# Fitting a minibinder to a branching enzyme

The surface covered by this binder combines short strands with loops, and presents an exposed phenylalanine among charged and polar side chains. It belongs to a 1,4-alpha-glucan branching enzyme from an unclassified Mesorhizobium, and the sequence shown may be a single domain.

Target: MSEAMTTSNHEVIRAWIEAREGRPAVVAAQGKAATLRVDFGEGDEDLRPIEWEDFFKFLDDNNLAFVHQDMTAEGITSRFNKFVPRE

Starting 91-residue minibinder: QSLRENYEEMVENLDLMIEEGESDPKYDLAEYFSESPELRDLYDKIFEERREIKKKYSKEELKEERRKALEELKEEAAELMKEIIEKEENQ

This is the structural model for those sequences.
């Protein structure tokens, strides 16, 4: 199904990311505060790896939730994700 | 922010990425591709294309091949956004 889901549950987030061979990371853009990203190994040197402990601390400290799509419309594993403020 | 404003920001960011040879992580394209399942699937498509380009091409060729992929993404996103905007305005 191609529905986006939202969660702040650490175990769900970690499982989703690791199932897709992803790793926790941060990125700093010029003129912007650092933000969370998931690194899927596409070789982007702007992504800096961090430990899961630091990843989830950042998530909680900044009141963030994880938006993720599990499958595309064709039933293929999706890697779409983003971080949004919690409701 | 209206769908048209969202589309305009997406195009501006894609144009900057194309000019600079930058990848998605700095510009957070997911922010703009979340509006529909079709846009989310398009984002997945470009992610896979970037991985295939890295496997296939030398370091010297990577910048140009990734630029070509971003041009295609921009074109496909424009068609999808046109359809989405038309549906919203026809209600």
């Amino acid at each position: 199904m191609s529905e986006a889901m939202t969660t702040s549950n650490h175990e769900v987030i970690r499982a989703w990311i690791e199932a897709r061979e992803g790793r926790p990371a941060v990125v700093a853009a010029q003129g912007k505060a650092a933000t969370l990203r998931v690194d899927f190994g596409e070789g982007d040197e702007d992504l800096r790896p961090i430990e899961w402990e630091d990843f989830f601390k950042f998530l909680d400290d900044n009141n963030l939730a994880f938006v993720h799509q599990d499958m595309t419309a064709e039933g293929i594993t999706s890697r779409f994700n983003k971080f949004v403020p919690r409701e | 922010q209206s769908l048209r404003e969202n589309y305009e920001e997406m195009v501006e960011n894609l144009d900057l990425m194309i000019e600079e040879g930058e990848s998605d992580p700095k510009y957070d394209l997911a922010e703009y591709f979340s509006e529909s399942p079709e846009l989310r699937d398009l984002y997945d498509k470009i992610f896979e294309e970037r991985r295939e380009i890295k496997k296939k091409y030398s370091k010297e060729e990577l910048k140009e091949e990734r630029r070509k992929a971003l041009e295609e993404l921009k074109e496909e996103a424009a068609e999808l956004m046109k359809e989405i905007i038309e549906k919203e305005e026809n209600q």

Initially, binder helices 2 and 3 surround target Phe80, with helix 3 also reaching target Gln69, Arg79 and the acidic loop around Glu42. Both chains have an Asp44, so watch which is meant. All structures and outcomes here come from computation, not experiment. Each mutant is made from, and compared with, the incumbent, the best design so far.

## 1. E22K, D24K, K26L, E35D

Binder Glu22 sits near the like-charged target Asp46. In helix 2, Asp24 grazes target Asp44, and Lys26 grazes target Ala29 and Asp46. Loop residue Glu35 has no steady partner.

Predicted binding is stronger, and all four replacements carry forward. The Leu26 backbone hydrogen-bonds to target Asp44, and binder Tyr27 settles against target Arg37 as binder Pro25 shifts. Neither new lysine makes lasting contact, so the benefit may be reduced repulsion from the acidic loop.

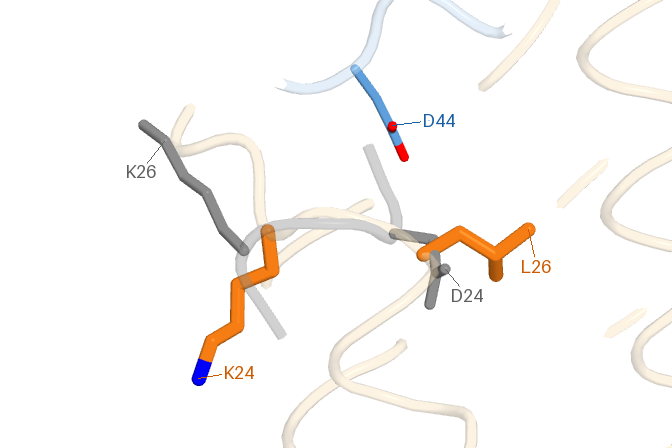
K26L and D24K near target Asp44, with the old binder laid onto the new pose (old side chains gray, new orange, target blue). Each close-up shows one of several predicted models, with close polar atoms joined by dashes; only those that persist from model to model count as bonds in the text.

## 2. F33D, S34T, D41L, R50V

Binder Phe33 brushes target Phe80, and Ser34 hydrogen-bonds to target Lys82. On helix 3, Asp41 hydrogen-bonds to target Gln69 and the Ala73 backbone, while Arg50 forms a salt bridge with target Asp44.

Computed binding goes down sharply, and the incumbent stays. The mutant cannot be placed reliably, perhaps because leucine and valine cannot supply those polar bonds.

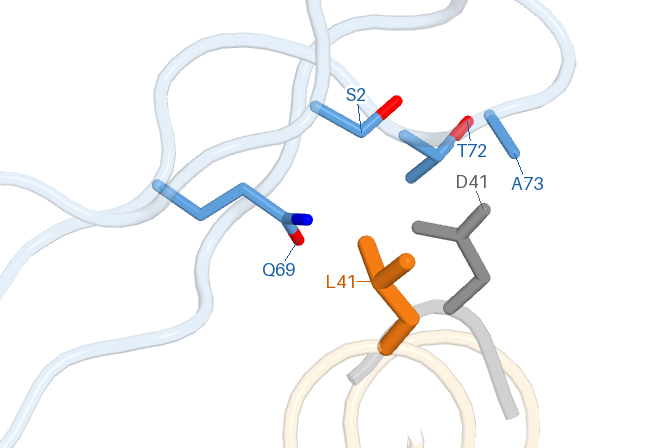
D41L with target Ser2, Gln69, Thr72 and Ala73.

## 3. M17F, A78V

Neither Met17 in binder helix 1 nor Ala78 in helix 4 steadily touches the target.

The pair is predicted to stabilize the complex greatly and is kept. Both positions remain outside the interface, but target Asp44 now hydrogen-bonds to binder Ser23 and Tyr27 instead of the Leu26 backbone. Larger hydrophobic side chains may adjust the binder's internal packing, though their separate contributions are unknown.

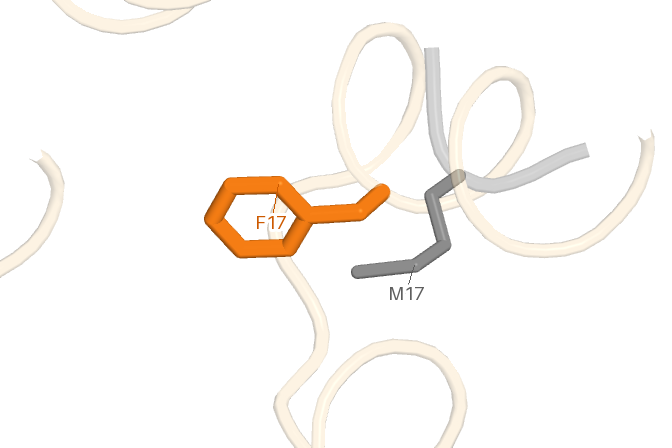
M17F, with no target residue close enough to draw.

## 4. K22N, R40G, E52R, M81W

Binder Arg40, in helix 3, lies against target Ala4, Gln69 and Phe80, hydrogen-bonding to Gln69 and the Ser2 backbone. Binder Lys22 skims target Glu45; binder Glu52 and Met81 lack steady contacts.

By the model, this mutant is far less likely to bind, and it is dropped. No dependable binding position emerges. Glycine removes a well-connected side chain and may also loosen the helix.

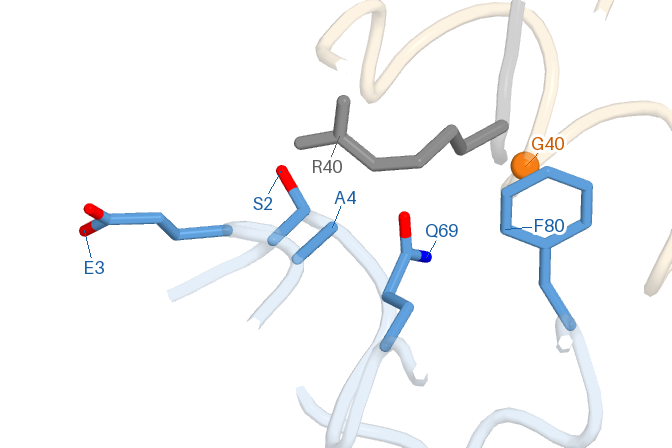
R40G with target Ser2, Ala4, Gln69 and Phe80.

## 5. E8P, N13Y, K22E, S34V

Binder Glu8 and Asn13 lie outside the interface in helix 1. Lys22 skims target Glu45, and loop residue Ser34 hydrogen-bonds to target Lys82.

Predicted binding is much weaker, so the incumbent stands. Val34 meets target Phe80, while binder Ser23 and Tyr27 lose their hydrogen bonds to target Asp44. Proline may disrupt helix 1, and Glu22 returns negative charge to an acidic neighborhood.

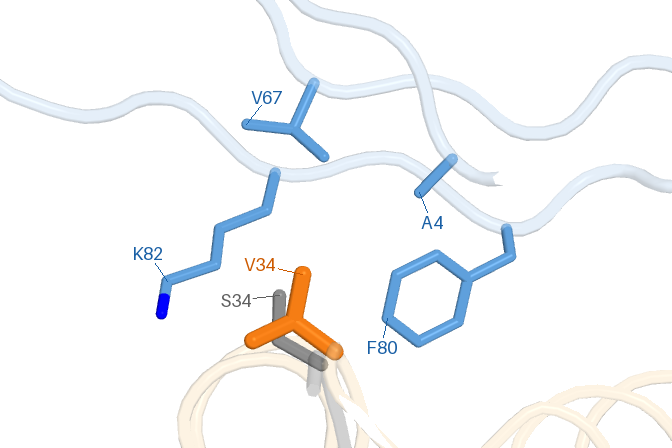
S34V with target Ala4, Val67, Phe80 and Lys82.

## 6. E20T, F33I, S34V, K59S

Binder Phe33 only brushes target Phe80, and Ser34 hydrogen-bonds to target Lys82. Binder Glu20 and Lys59 have no steady partners.

Computed binding goes up, making this the new incumbent. Ile33 and Val34 both rest against target Phe80, with Val34 also meeting target Lys82. Covering the aromatic ring with branched hydrophobic side chains plausibly repays the lost hydrogen bond. S34V alone therefore seems unlikely to explain the previous loss.

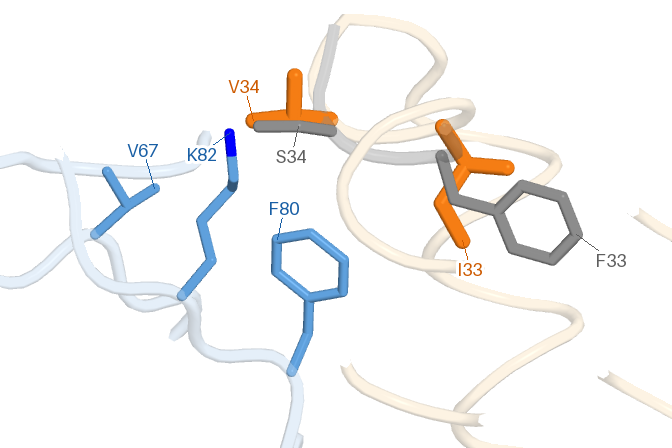
S34V and F33I with target Val67, Phe80 and Lys82.

## 7. G21L, I33R, R40K, D41F

Binder Gly21 grazes the acidic loop, Ile33 covers target Phe80, and binder Arg40 and Asp41 both hydrogen-bond to target Gln69.

These replacements are predicted to destabilize the complex severely and are discarded. With the pose uncertain, one can only infer that a charge beside Phe80 and disrupted bonding around Gln69 are costly.

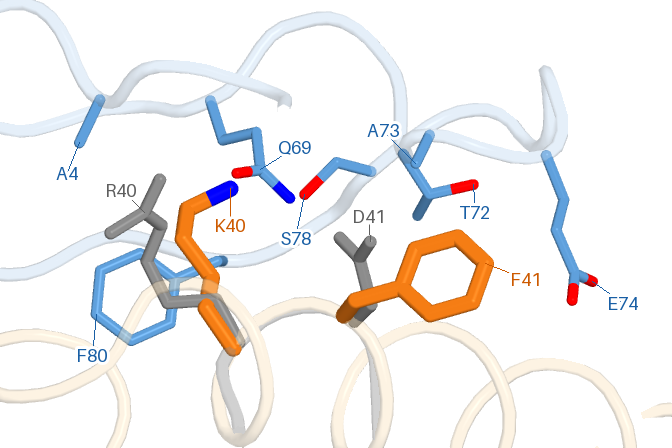
R40K and D41F, laid onto the earlier design's pose, with target Gln69, Thr72, Ala73 and Phe80.

## 8. G21P, Y27F, V34S, R51K

Binder Tyr27 now lies against the target's strands, hydrogen-bonding to Asn81 and the Val38 backbone. Binder Arg51 bonds to target Glu42 and the Phe40 backbone. Binder Val34 covers target Phe80, and Gly21 borders the acidic loop.

Computed binding drops steeply; nothing is kept. Phe27 sits against target Arg37, Asp44 and Leu47 without tyrosine's hydrogen bonds, Ser34 loses contact, and Lys51 reproduces neither arginine bond. Even conservative replacements can remove useful bonding groups, which probably contributes here.

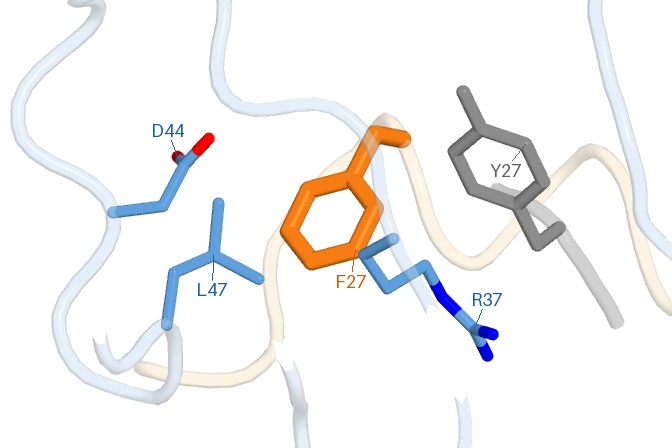
Y27F with target Arg37, Asp44 and Leu47, the old binder laid onto the new pose.

## 9. G21H, D41T, Y43D, R51N

Besides loop residue Gly21, this mutant alters binder helix 3, where Asp41 engages target Gln69, Tyr43 leans on target Phe80, and Arg51 pairs with target Glu42.

The model finds it far less likely to bind, leaving the incumbent in place. Its placement is unresolved, but the replacements probably sacrifice both aromatic packing and polar bonds.

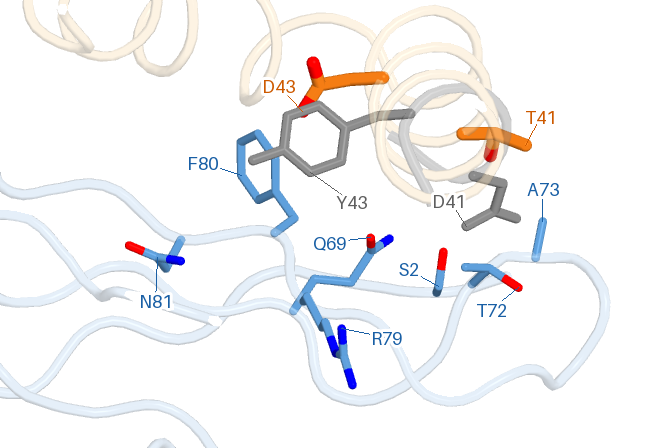
D41T and Y43D with target Gln69, Thr72, Arg79 and Phe80.

## 10. K22N, K24E, F47Y, R51K

Binder Lys22 now forms a salt bridge with target Asp46, while Lys24 grazes target Arg37. On helix 3, Phe47 contacts target Phe40, Glu42 and Arg79, and Arg51 bonds to the first two.

Predicted binding is weaker, and the mutant is set aside. Glu24 gains a salt bridge to target Arg37, and Tyr47 a hydrogen bond to target Glu42. These apparently cannot offset losing the Lys22 and Arg51 salt bridges and the contacts with target Phe40.

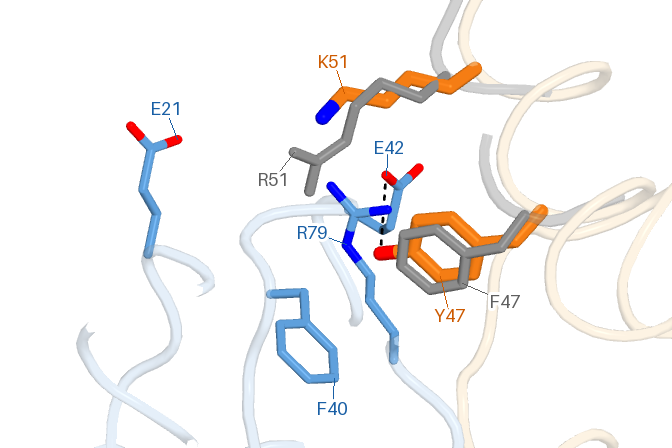
F47Y and R51K with target Glu21, Phe40, Glu42 and Arg79.

## 11. K24E, Y43F

Binder Lys24 lightly touches target Arg37 and Asp44; binder Tyr43 leans on target Phe80.

Computed binding falls a long way, and neither replacement survives. Glu24 pairs with target Lys32 and Arg37, but Phe43 loses steady contact and binder Arg40 leaves target Ala4. The tyrosine hydroxyl may help position its ring, although K24E could also be responsible.

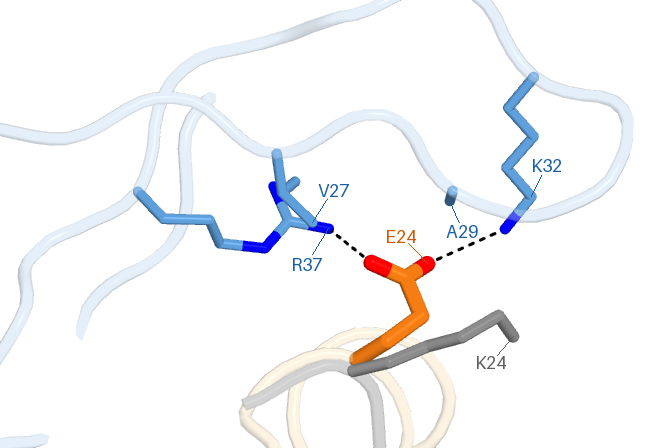
K24E with target Val27, Ala29, Lys32 and Arg37.

## 12. I33M, D41Y, D44H, F47E

Binder Asp44 hydrogen-bonds to target Gln69, Ser78 and the backbone of Arg79 and Phe80. Binder Ile33, Asp41 and Phe47 contact target Phe80, Gln69 and Phe40, respectively.

This set is predicted to destabilize the complex greatly and is rejected. Met33 still reaches target Phe80, but Tyr41 and His44 lose the aspartates' hydrogen bonds, and Glu47 retains only target Arg79. Bulky rings seem poorly suited to sites that accommodate short carboxylates.

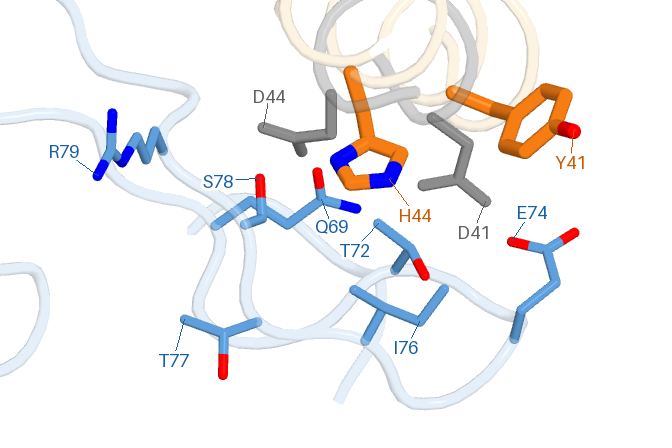
D44H and D41Y with target Gln69, Thr72, Glu74, Ile76 and Ser78.

## 13. K22N, M81L

Binder Lys22 lies along target Asp44 and pairs with target Asp46. Met81, in binder helix 4, has no steady target contact.

Predicted binding is much weaker, so the incumbent remains. Asn22 trades the salt bridge for a hydrogen bond, and Leu81 stays outside the interface. Lost charge attraction or altered internal packing could explain the drop.

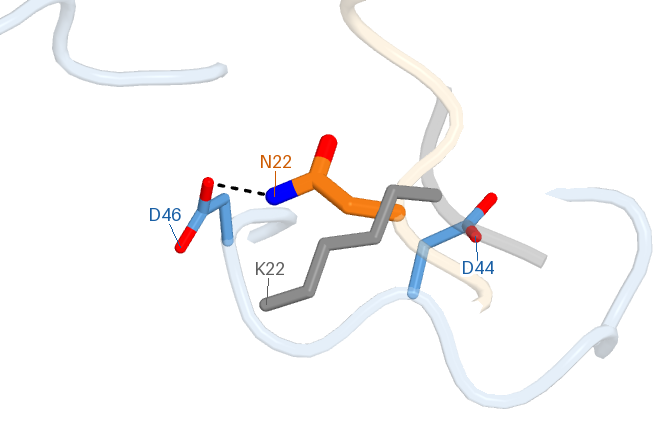
K22N with target Asp44 and Asp46.

## 14. R4E, P37S

Binder Arg4, in helix 1, lacks a target partner, while Pro37, early in helix 3, grazes target Met1 and Ser2.

The mutant is far less likely to bind, by the model, and is not retained. Glu4 makes no lasting contact and Ser37 still grazes target Ser2, so the contacts do not explain this result.

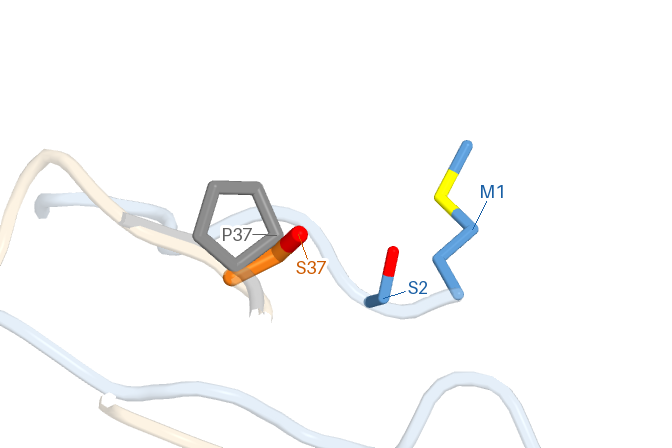
P37S with target Met1 and Ser2.

## 15. T20N, I33F, V34E, P37S

Binder Ile33 and Val34 cover target Phe80, whereas binder Thr20 and Pro37 make little or no contact.

Computed binding goes down, and the incumbent holds. Glu34 gains a salt bridge to target Lys82 but leaves target Phe80, which Phe33 only brushes. Hydrophobic coverage may matter more here than an added charge pair.

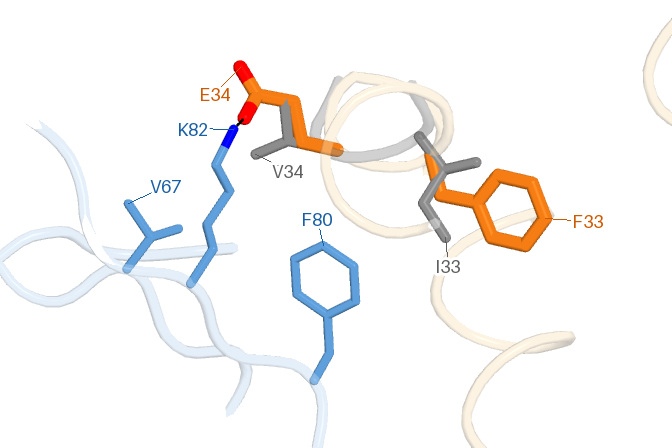
V34E and I33F with target Val67, Phe80 and Lys82.

## 16. G21D, K22N, K24E, R40I

Binder Gly21, Lys22 and Lys24 border the acidic loop, and Arg40 hydrogen-bonds to target Ser2 and Gln69.

Predicted binding is far weaker, and these replacements are dropped. Ile40 touches target Gln69 and Phe80 but forms no hydrogen bonds. Glu24 pairs with target Arg37, while Asn22 loses the bridge to target Asp46. Added negative charge near that loop probably compounds the lost bonds.

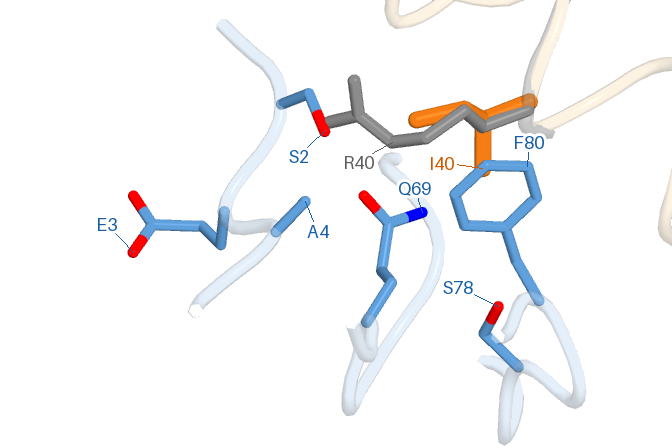
R40I with target Ser2, Ala4, Gln69 and Phe80.

## What this target wants

Mutant 6 is the overall best, with predicted binding far stronger than at the start. It carries M17F, E20T, E22K, D24K, K26L, F33I, S34V, E35D, K59S and A78V.

Final design: QSLRENYEEMVENLDLFIETGKSKPLYDLAEYIVDSPELRDLYDKIFEERREIKKKYSSEELKEERRKALEELKEEAVELMKEIIEKEENQ

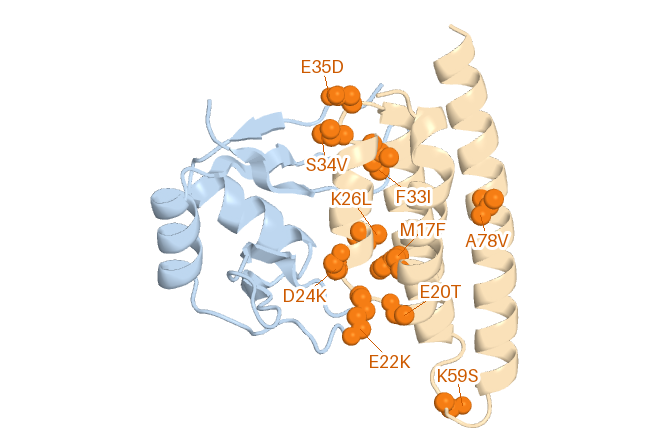
The final complex, with the target pale blue, the binder pale orange, and side chains differing from the start as orange spheres.

Because replacements come in groups, individual preferences are inferences. The predictions favor hydrophobic cover for target Phe80 from binder Ala30, Ile33, Val34 and Tyr43, with binder Tyr27 hydrogen-bonding to the neighboring strands. Along binder helix 3, they favor short carboxylates at 41 and 44, phenylalanine at 47, and arginines at 40 and 51 that reach the target's backbone. Binder Lys22 suits the acidic loop, and the Phe17 and Val78 pair appears to help indirectly.

The predictions disfavor extra negative charge beside the acidic loop, bulky replacements for the helix 3 aspartates, and new salt bridges gained at the expense of contact with target Phe80.